The binder covers a patch of the PTS glucose transporter subunit IIA, from an unclassified Erysipelothrix, where loops, short helical stretches and strands meet. This surface mixes nonpolar side chains with histidines and acidic residues. The binder is a 93-residue minibinder that faces it mainly with two helices.

Target sequence: MGLFSRNKKSIDHQINAFTSGTVIPLKDVPDQVFAQGYMGEGVAIEPTDNNIYAPCDGVLTVVFPTGHAYGISREDGVELLVHLGIDTVELNGQGFTVLVKKGDKVKRGDKLAIVDWDFIKSQGKSTISPLIVTSGQAITITDIPQITPTIDDFIKII

Starting binder: KKKKFKKMSKKDRKEMKKAMIKLAKKFKKKGEEAKGKVFVIFFDADELPPPGELKKMSDEEIEEYVEEKAEEYGVDFDDLKEVFDELKEELNQ

Predicted complex (target, then binder):
């Protein structure tokens, strides 16, 4: 077998959903920071699944100890932020189980966290969770009302 | 040696968030979006001092904290310092 495997020369540029749920336009997120695009273009998910998965391949550059936010950097310079719920830092990690650490290399679909969404709701927090391209690129979002992590190209970089 | 602030009260977080939105908008208008994003990340990480503490910090105390956190988070010292300076100025208005 040769040293030049096709898999090593291919860059997987797919960006999928980090969980299953209802697709929420970014402008409808109940937080102006996200809704007004100050962090970049993106989309949100109102989750129906407690499991949180890596939306793309990359390196985790942000993993908050509280477990409510994850930043992934791709080799091509695209950076993404998965933000779990709104104002959920105020829960001090309650309801979040973190399965990864800063510096970890991940593949799309790797499990990052488990979130007890019923608990999050019980604390009066929105579960609407933004997925943001923070590196400044323009994007398109697949026009679909419900999403799962297995649907490819939820976000495409223009 | 490592300074830790108490968790901001809900009232303090609301005050800080208003300042954050105002400054993020300002940075975006100036083409300095990176500073706004740094601010949001630090707010969301609960790494900002409460408003009352920040208002009382000397420039030297701010520099020391900023240097520690810029290194910890791998962000530009000058960017983070400006975020803190602008935030302190905003809170004192």

All structures and all shifts in binding described here come from computation, and no experiment has checked them. Each mutant is built on the best design so far and compared with it. Replacements are always in the binder, and target residues are identified as such.

Q: How does V40I/E72I compare with the starting design?

A: It is predicted to be tolerated, scoring about level. In the binder's second helix, V40 rests against target V33 and M39, and the slightly longer isoleucine also reaches target Y38. Position 72, in the fourth helix, keeps its hydrogen bond to target K102, which uses the binder's backbone and needs no particular side chain. Binder I21 picks up target Q32, while binder D44 loses its packing against target H68. These small changes bring no net gain, and the starting design stays.

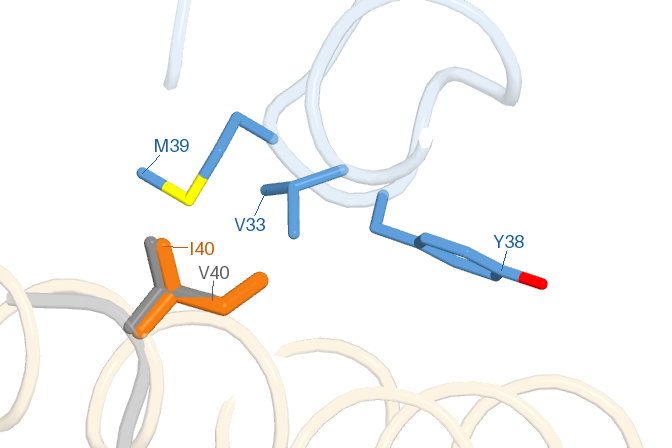
V40I beside target V33, Y38 and M39, with the old side chain gray, the new one orange and target residues blue. The close-ups each come from a single predicted structure, whose polar contacts are dashed; a bond that most other predictions lack is treated as absent in the text.

Q: What happens with K17H/I21M/K25F/A45M?

A: Computed binding goes down sharply, and the mutant cannot be placed reliably on the target. In the starting design's first helix, K17 forms salt bridges with target D31 and D87, I21 grazes target Q32 and V33, and K25 lies against target Y38. A45, in the second helix, meets target F64. Histidine is shorter than lysine and mostly uncharged, so it may fail to hold the two aspartates. With four replacements and no trustworthy new contacts, that remains a guess. None is kept.

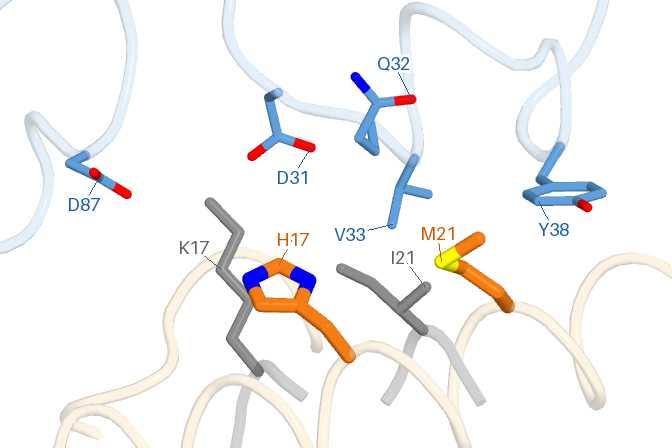
K17H and I21M, shown with target D31, Q32, V33, Y38 and D87.

Q: Where does I21L/K37F leave the design?

A: It scores below the starting design. L21 sits more fully against target Q32, V33 and Y38. In the second helix, F37 gives up the lysine's hydrogen bond to the backbone of target T134 and lies against target M39, V62, L81 and T134. However, the binder shifts: V40 leaves target V33, I41 leaves target M39, and D44 loses its backbone hydrogen bond to target H68. The new packing seems to come at the expense of the existing fit, and the pair is dropped.

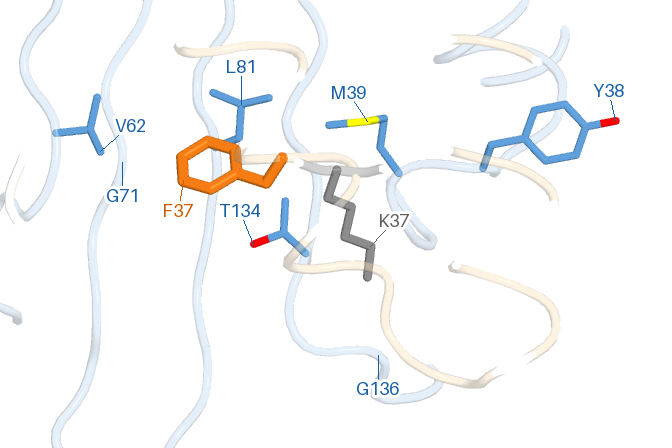
K37F among target residues including M39, V62, L81 and T134.

Q: What is the effect of K28H/V40F?

A: It is predicted to be strongly advantageous. H28, in the first helix, lies against target Y38 as the lysine did. F40 retains the valine's contacts with target V33 and M39 and extends to target F34 and H83. A phenyl ring plausibly fills this largely nonpolar space better than valine or isoleucine. The contacts point to position 40, although the two replacements are not tested apart. Both carry forward in the new best design.

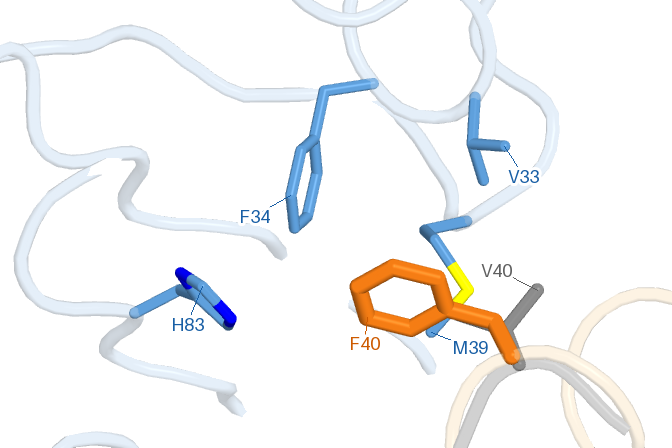
V40F with target V33, F34, M39 and H83.

Q: How does I21D/D44E fare?

A: This mutant is inferior by the score. D21 replaces a contact with target Q32 by a negative charge close to target D31, and nearby binder K17 loses its salt bridge to target D87. In the second helix, D44 packs against target F64, H68 and H83 and hydrogen bonds to both histidines. The longer glutamate keeps those side-chain bonds but loses the packing and the backbone bond to target H68. Charge repulsion and a poorer fit could each contribute, and neither replacement is retained.

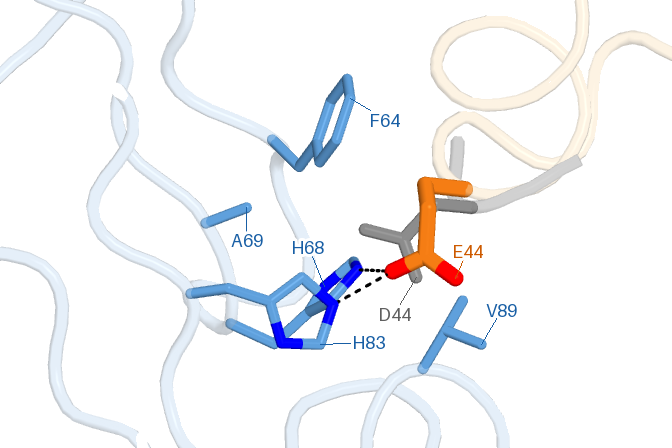
D44E near target F64, H68, H83 and V89.

Q: What about two tyrosines, F40Y/D46Y?

A: Computed binding goes down. Y46, in the loop after the second helix, settles against target V89, which the aspartate only brushed. Y40 still meets target V33, F34 and M39 but no longer target H83. Binder D44 also loses its packing against that histidine and its backbone bond to target H68. The added hydroxyl at position 40 may disturb the fit around the histidines. The best design so far is unchanged.

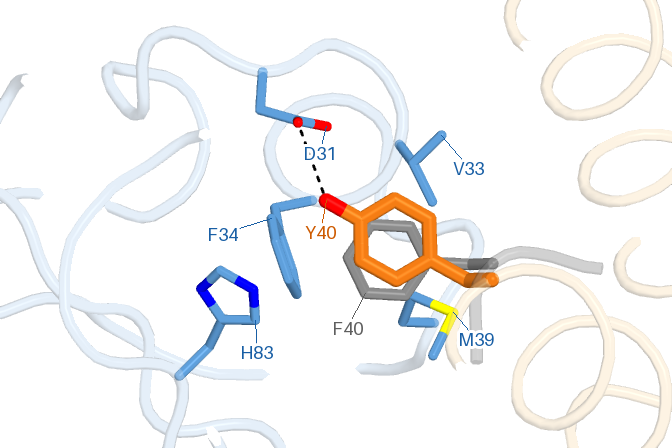
F40Y with target D31, V33, F34, M39 and H83.

Q: How does K29E/E33R/F39L/D46Y score?

A: It scores above the best design so far. Binder positions 29 and 39 have no lasting target contact before or after. In the second helix, R33 reaches target S135 and G136, where the glutamate made no stable contact, and Y46 again covers target V89. Elsewhere, binder R13 gains a salt bridge to target D87 and binder M20 meets target V33. Binder K37 trades its contacts with target M39 and the T134 backbone for a salt bridge to target E79.

The wider footprint may explain the gain, though no single replacement can be credited. Y46 is evidently compatible with improvement, which casts further suspicion on Y40 in the previous mutant. All four carry forward.

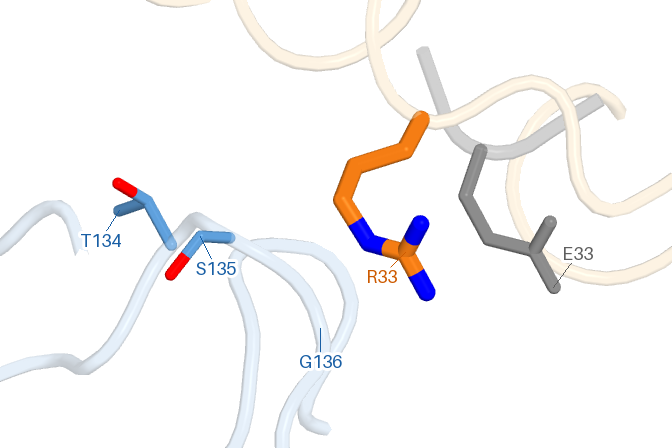
E33R beside target T134, S135 and G136.

Q: What follows from R13Y/I21F/R33Q/F40M?

A: The combination is predicted to be damaging. In the first helix, Y13 hydrogen bonds to target D87 and touches target V89 and E90, but the arginine's salt bridges to both acids are gone. F21 adds packing on target Q32, V33 and Y38. Q33 only skims target S135 and G136, and M40 falls short of target H83. Binder K7 also swaps its bond to target N92 for one to the backbone of target E90. The added packing apparently cannot offset these losses, and the mutant is set aside.

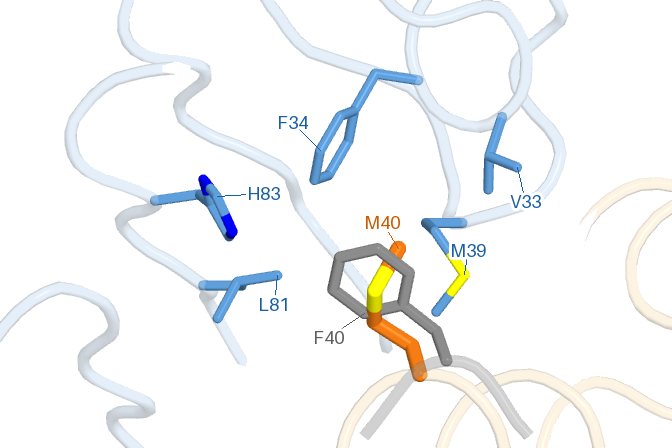
F40M with target V33, F34, M39, L81 and H83.

Q: How does R13K/F40Y compare?

A: It falls below the best design so far on the score. K13 keeps the positive charge but makes no stable target contact, whereas arginine, with its longer reach and broad charged tip, bridges target D87 and E90. This time Y40 keeps all the phenylalanine's contacts and adds a hydrogen bond to target H83. Yet binder D44 again loses its backbone bond to target H68, as in the earlier Y40 mutant, and binder K7 lets go of target N92. Either replacement could be responsible, and neither is kept.

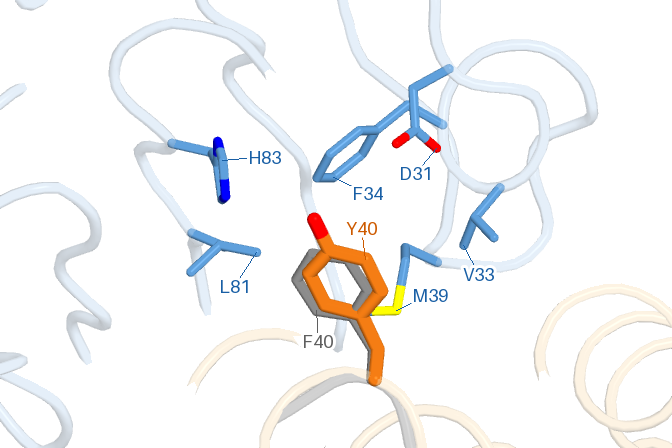
F40Y among target residues including V33, F34, M39 and H83.

Q: What does K37V/I41Y do?

A: Computed binding goes up. V37 forfeits the salt bridge to target E79 but keeps contact with target T134 and regains target M39. One helical turn along, I41 touched only target F64, while Y41 spreads over target V62, F64 and L81, a nonpolar surface suited to a broad ring. Binder R33 now also lies against target M39 and hydrogen bonds to the backbone of target T134 and S135. The small valine may leave room for both neighbors. The pair joins the best design so far.

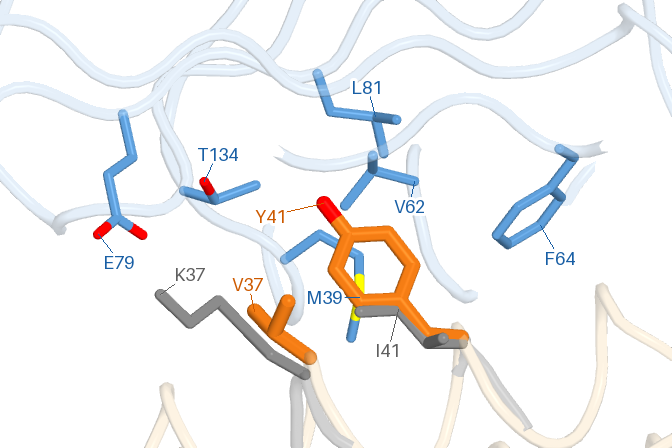
I41Y and K37V with target M39, V62, F64, E79, L81 and T134.

Q: What is the result of I21V/A24V/F40W/D44G?

A: The mutant is far inferior by the score. V21 adds target V33 to its contact with target Q32, V24 lies against target Y38 as alanine did, and W40 meets the same four target residues as phenylalanine. The clearest change is at G44, which has no side chain to offer and loses the hydrogen bonds to target H68 and H83. Glycine also tends to destabilize helices. Binder R13 and R33 each lose contacts too. Removing the aspartate is a likely cause, though tryptophan's bulk cannot be excluded. All four are discarded.

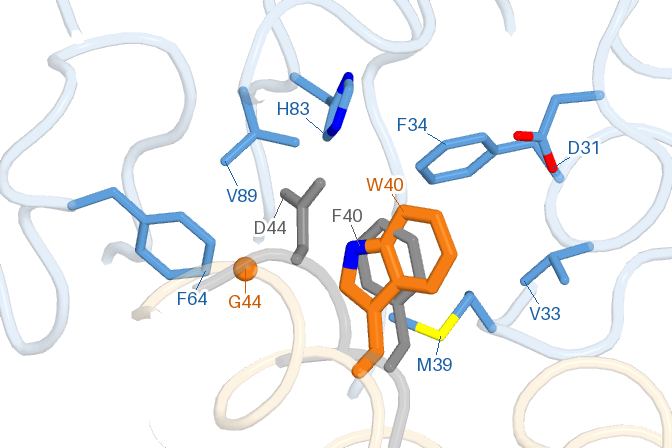
F40W and D44G near target residues including F34, M39, F64 and H83.

Q: How does H28F/D44L turn out?

A: It is predicted to be severely damaging. F28 preserves the contact with target Y38. L44 packs against target F34, M39 and H83 and keeps the backbone bond to target H68, but its side chain cannot hydrogen bond to either histidine. A few contacts appear elsewhere, while binder K7 loses target N92 and binder R13 loses target D87. Together with the glutamate and glycine mutants, this suggests that the site prefers a short hydrogen-bond acceptor. The pair is not carried forward.

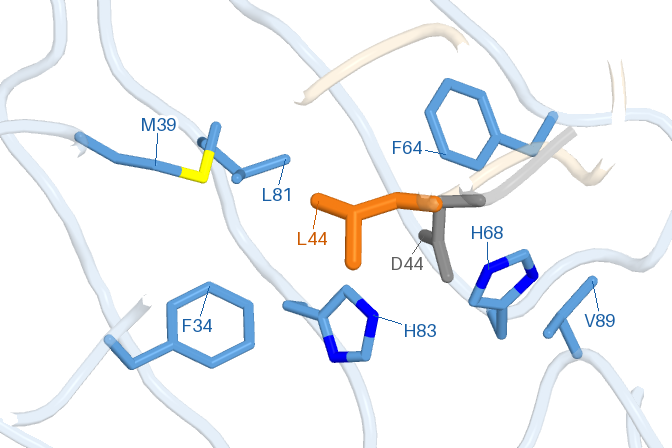
D44L among target residues including F34, M39, H68 and H83.

Q: What comes of K25R/R33K/Y41L/A45L?

A: Computed binding drops. R25 and L45 keep their predecessors' contacts, with target Y38 and F64 respectively. K33 touches only target G136, losing the arginine's other packing and its bonds to the backbone of target T134 and S135. L41 keeps target F64 and L81 but misses target V62. Binder R13 also loses both salt bridges. Lysine probably cannot reproduce arginine's spread of hydrogen-bond donors, though the blame may be shared. The best design so far stands.

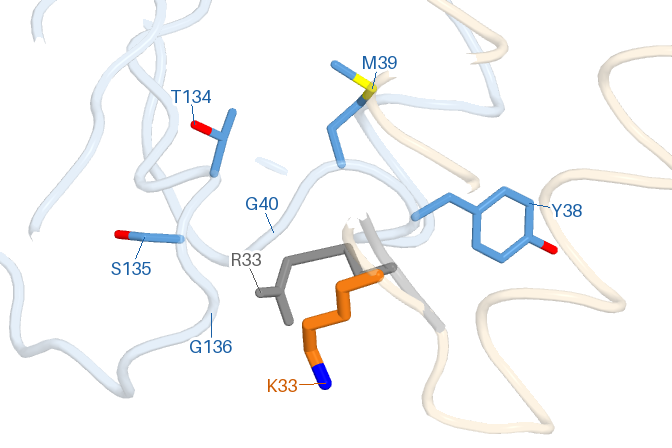
R33K beside target residues including M39, T134, S135 and G136.

Q: Where does R33H/A45W fall?

A: It scores below the best design so far. H33 touches target M39 and hydrogen bonds to the backbone of target M39 and T134, but no longer reaches target S135 or G136. W45, for all its size, contacts only target F64, as alanine did. Meanwhile, binder Y41 loses target F64, binder F40 loses target V33 and binder I21 loses target Q32. The tryptophan may crowd the interface, and histidine's shorter reach may add to the cost. Neither is retained.

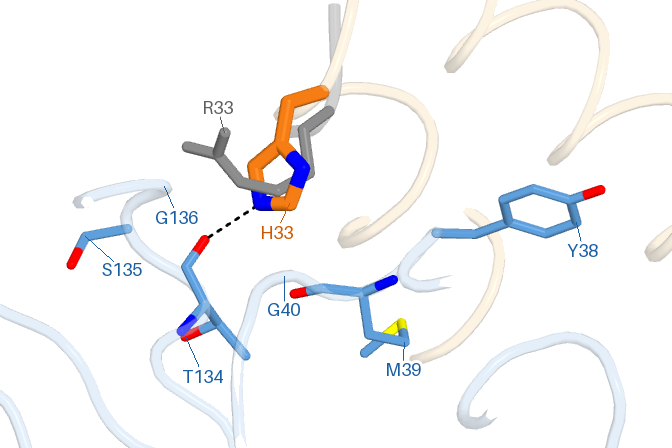
R33H beside target residues including M39, T134, S135 and G136.

Q: What is the effect of K17R/F40L?

A: Computed binding goes down steeply. R17 keeps the salt bridges to target D31 and D87, although binder R13 loses its own bridge to the latter. L40 holds target F34 and M39 but misses target V33 and H83. Binder D44 loses its backbone bond to target H68, and binder A45 leaves target F64. Leucine may underfill the space that phenylalanine occupies, and the two arginines may compete for one aspartate. The mutant is dropped.

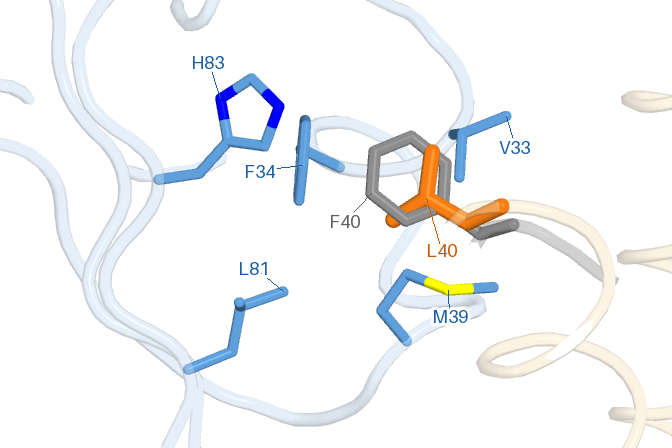
F40L with target V33, F34, M39, L81 and H83.

The best design overall combines K28H/V40F, K29E/E33R/F39L/D46Y and K37V/I41Y. It scores far above the starting design, and its interface is predicted with confidence.

Final binder: KKKKFKKMSKKDRKEMKKAMIKLAKKFHEKGERAKGVVLFYFFDAYELPPPGELKKMSDEEIEEYVEEKAEEYGVDFDDLKEVFDELKEELNQ

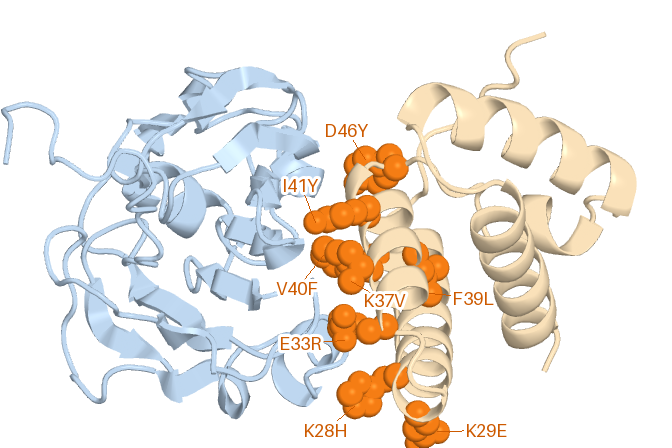
The whole final complex, with the target pale blue, the binder pale orange and side chains that differ from the start as orange spheres.

Every mutant changes several positions, so preferences at individual positions are inferences. The predictions favor a second helix with phenylalanine at 40 against target V33, F34, M39 and H83, tyrosine at 41 over target V62, F64 and L81, and aspartate at 44 bonded to target H68 and H83. Around these, they favor small side chains at binder 37 and 45, arginine at 33 along the target loop from T134 to G136, and tyrosine at 46 on target V89. In the first helix, they favor R13 and K17 facing the target's acidic D31, D87 and E90, while binder 24, 25 and 28 cover target Y38.

The predictions weigh against an acid at binder 21, bulk at 45, and replacing R13, R33, F40 or D44, even with close chemical relatives. Extra packing on this target is not expected to help when it costs the binder its salt bridges or its hydrogen bonds to the two histidines.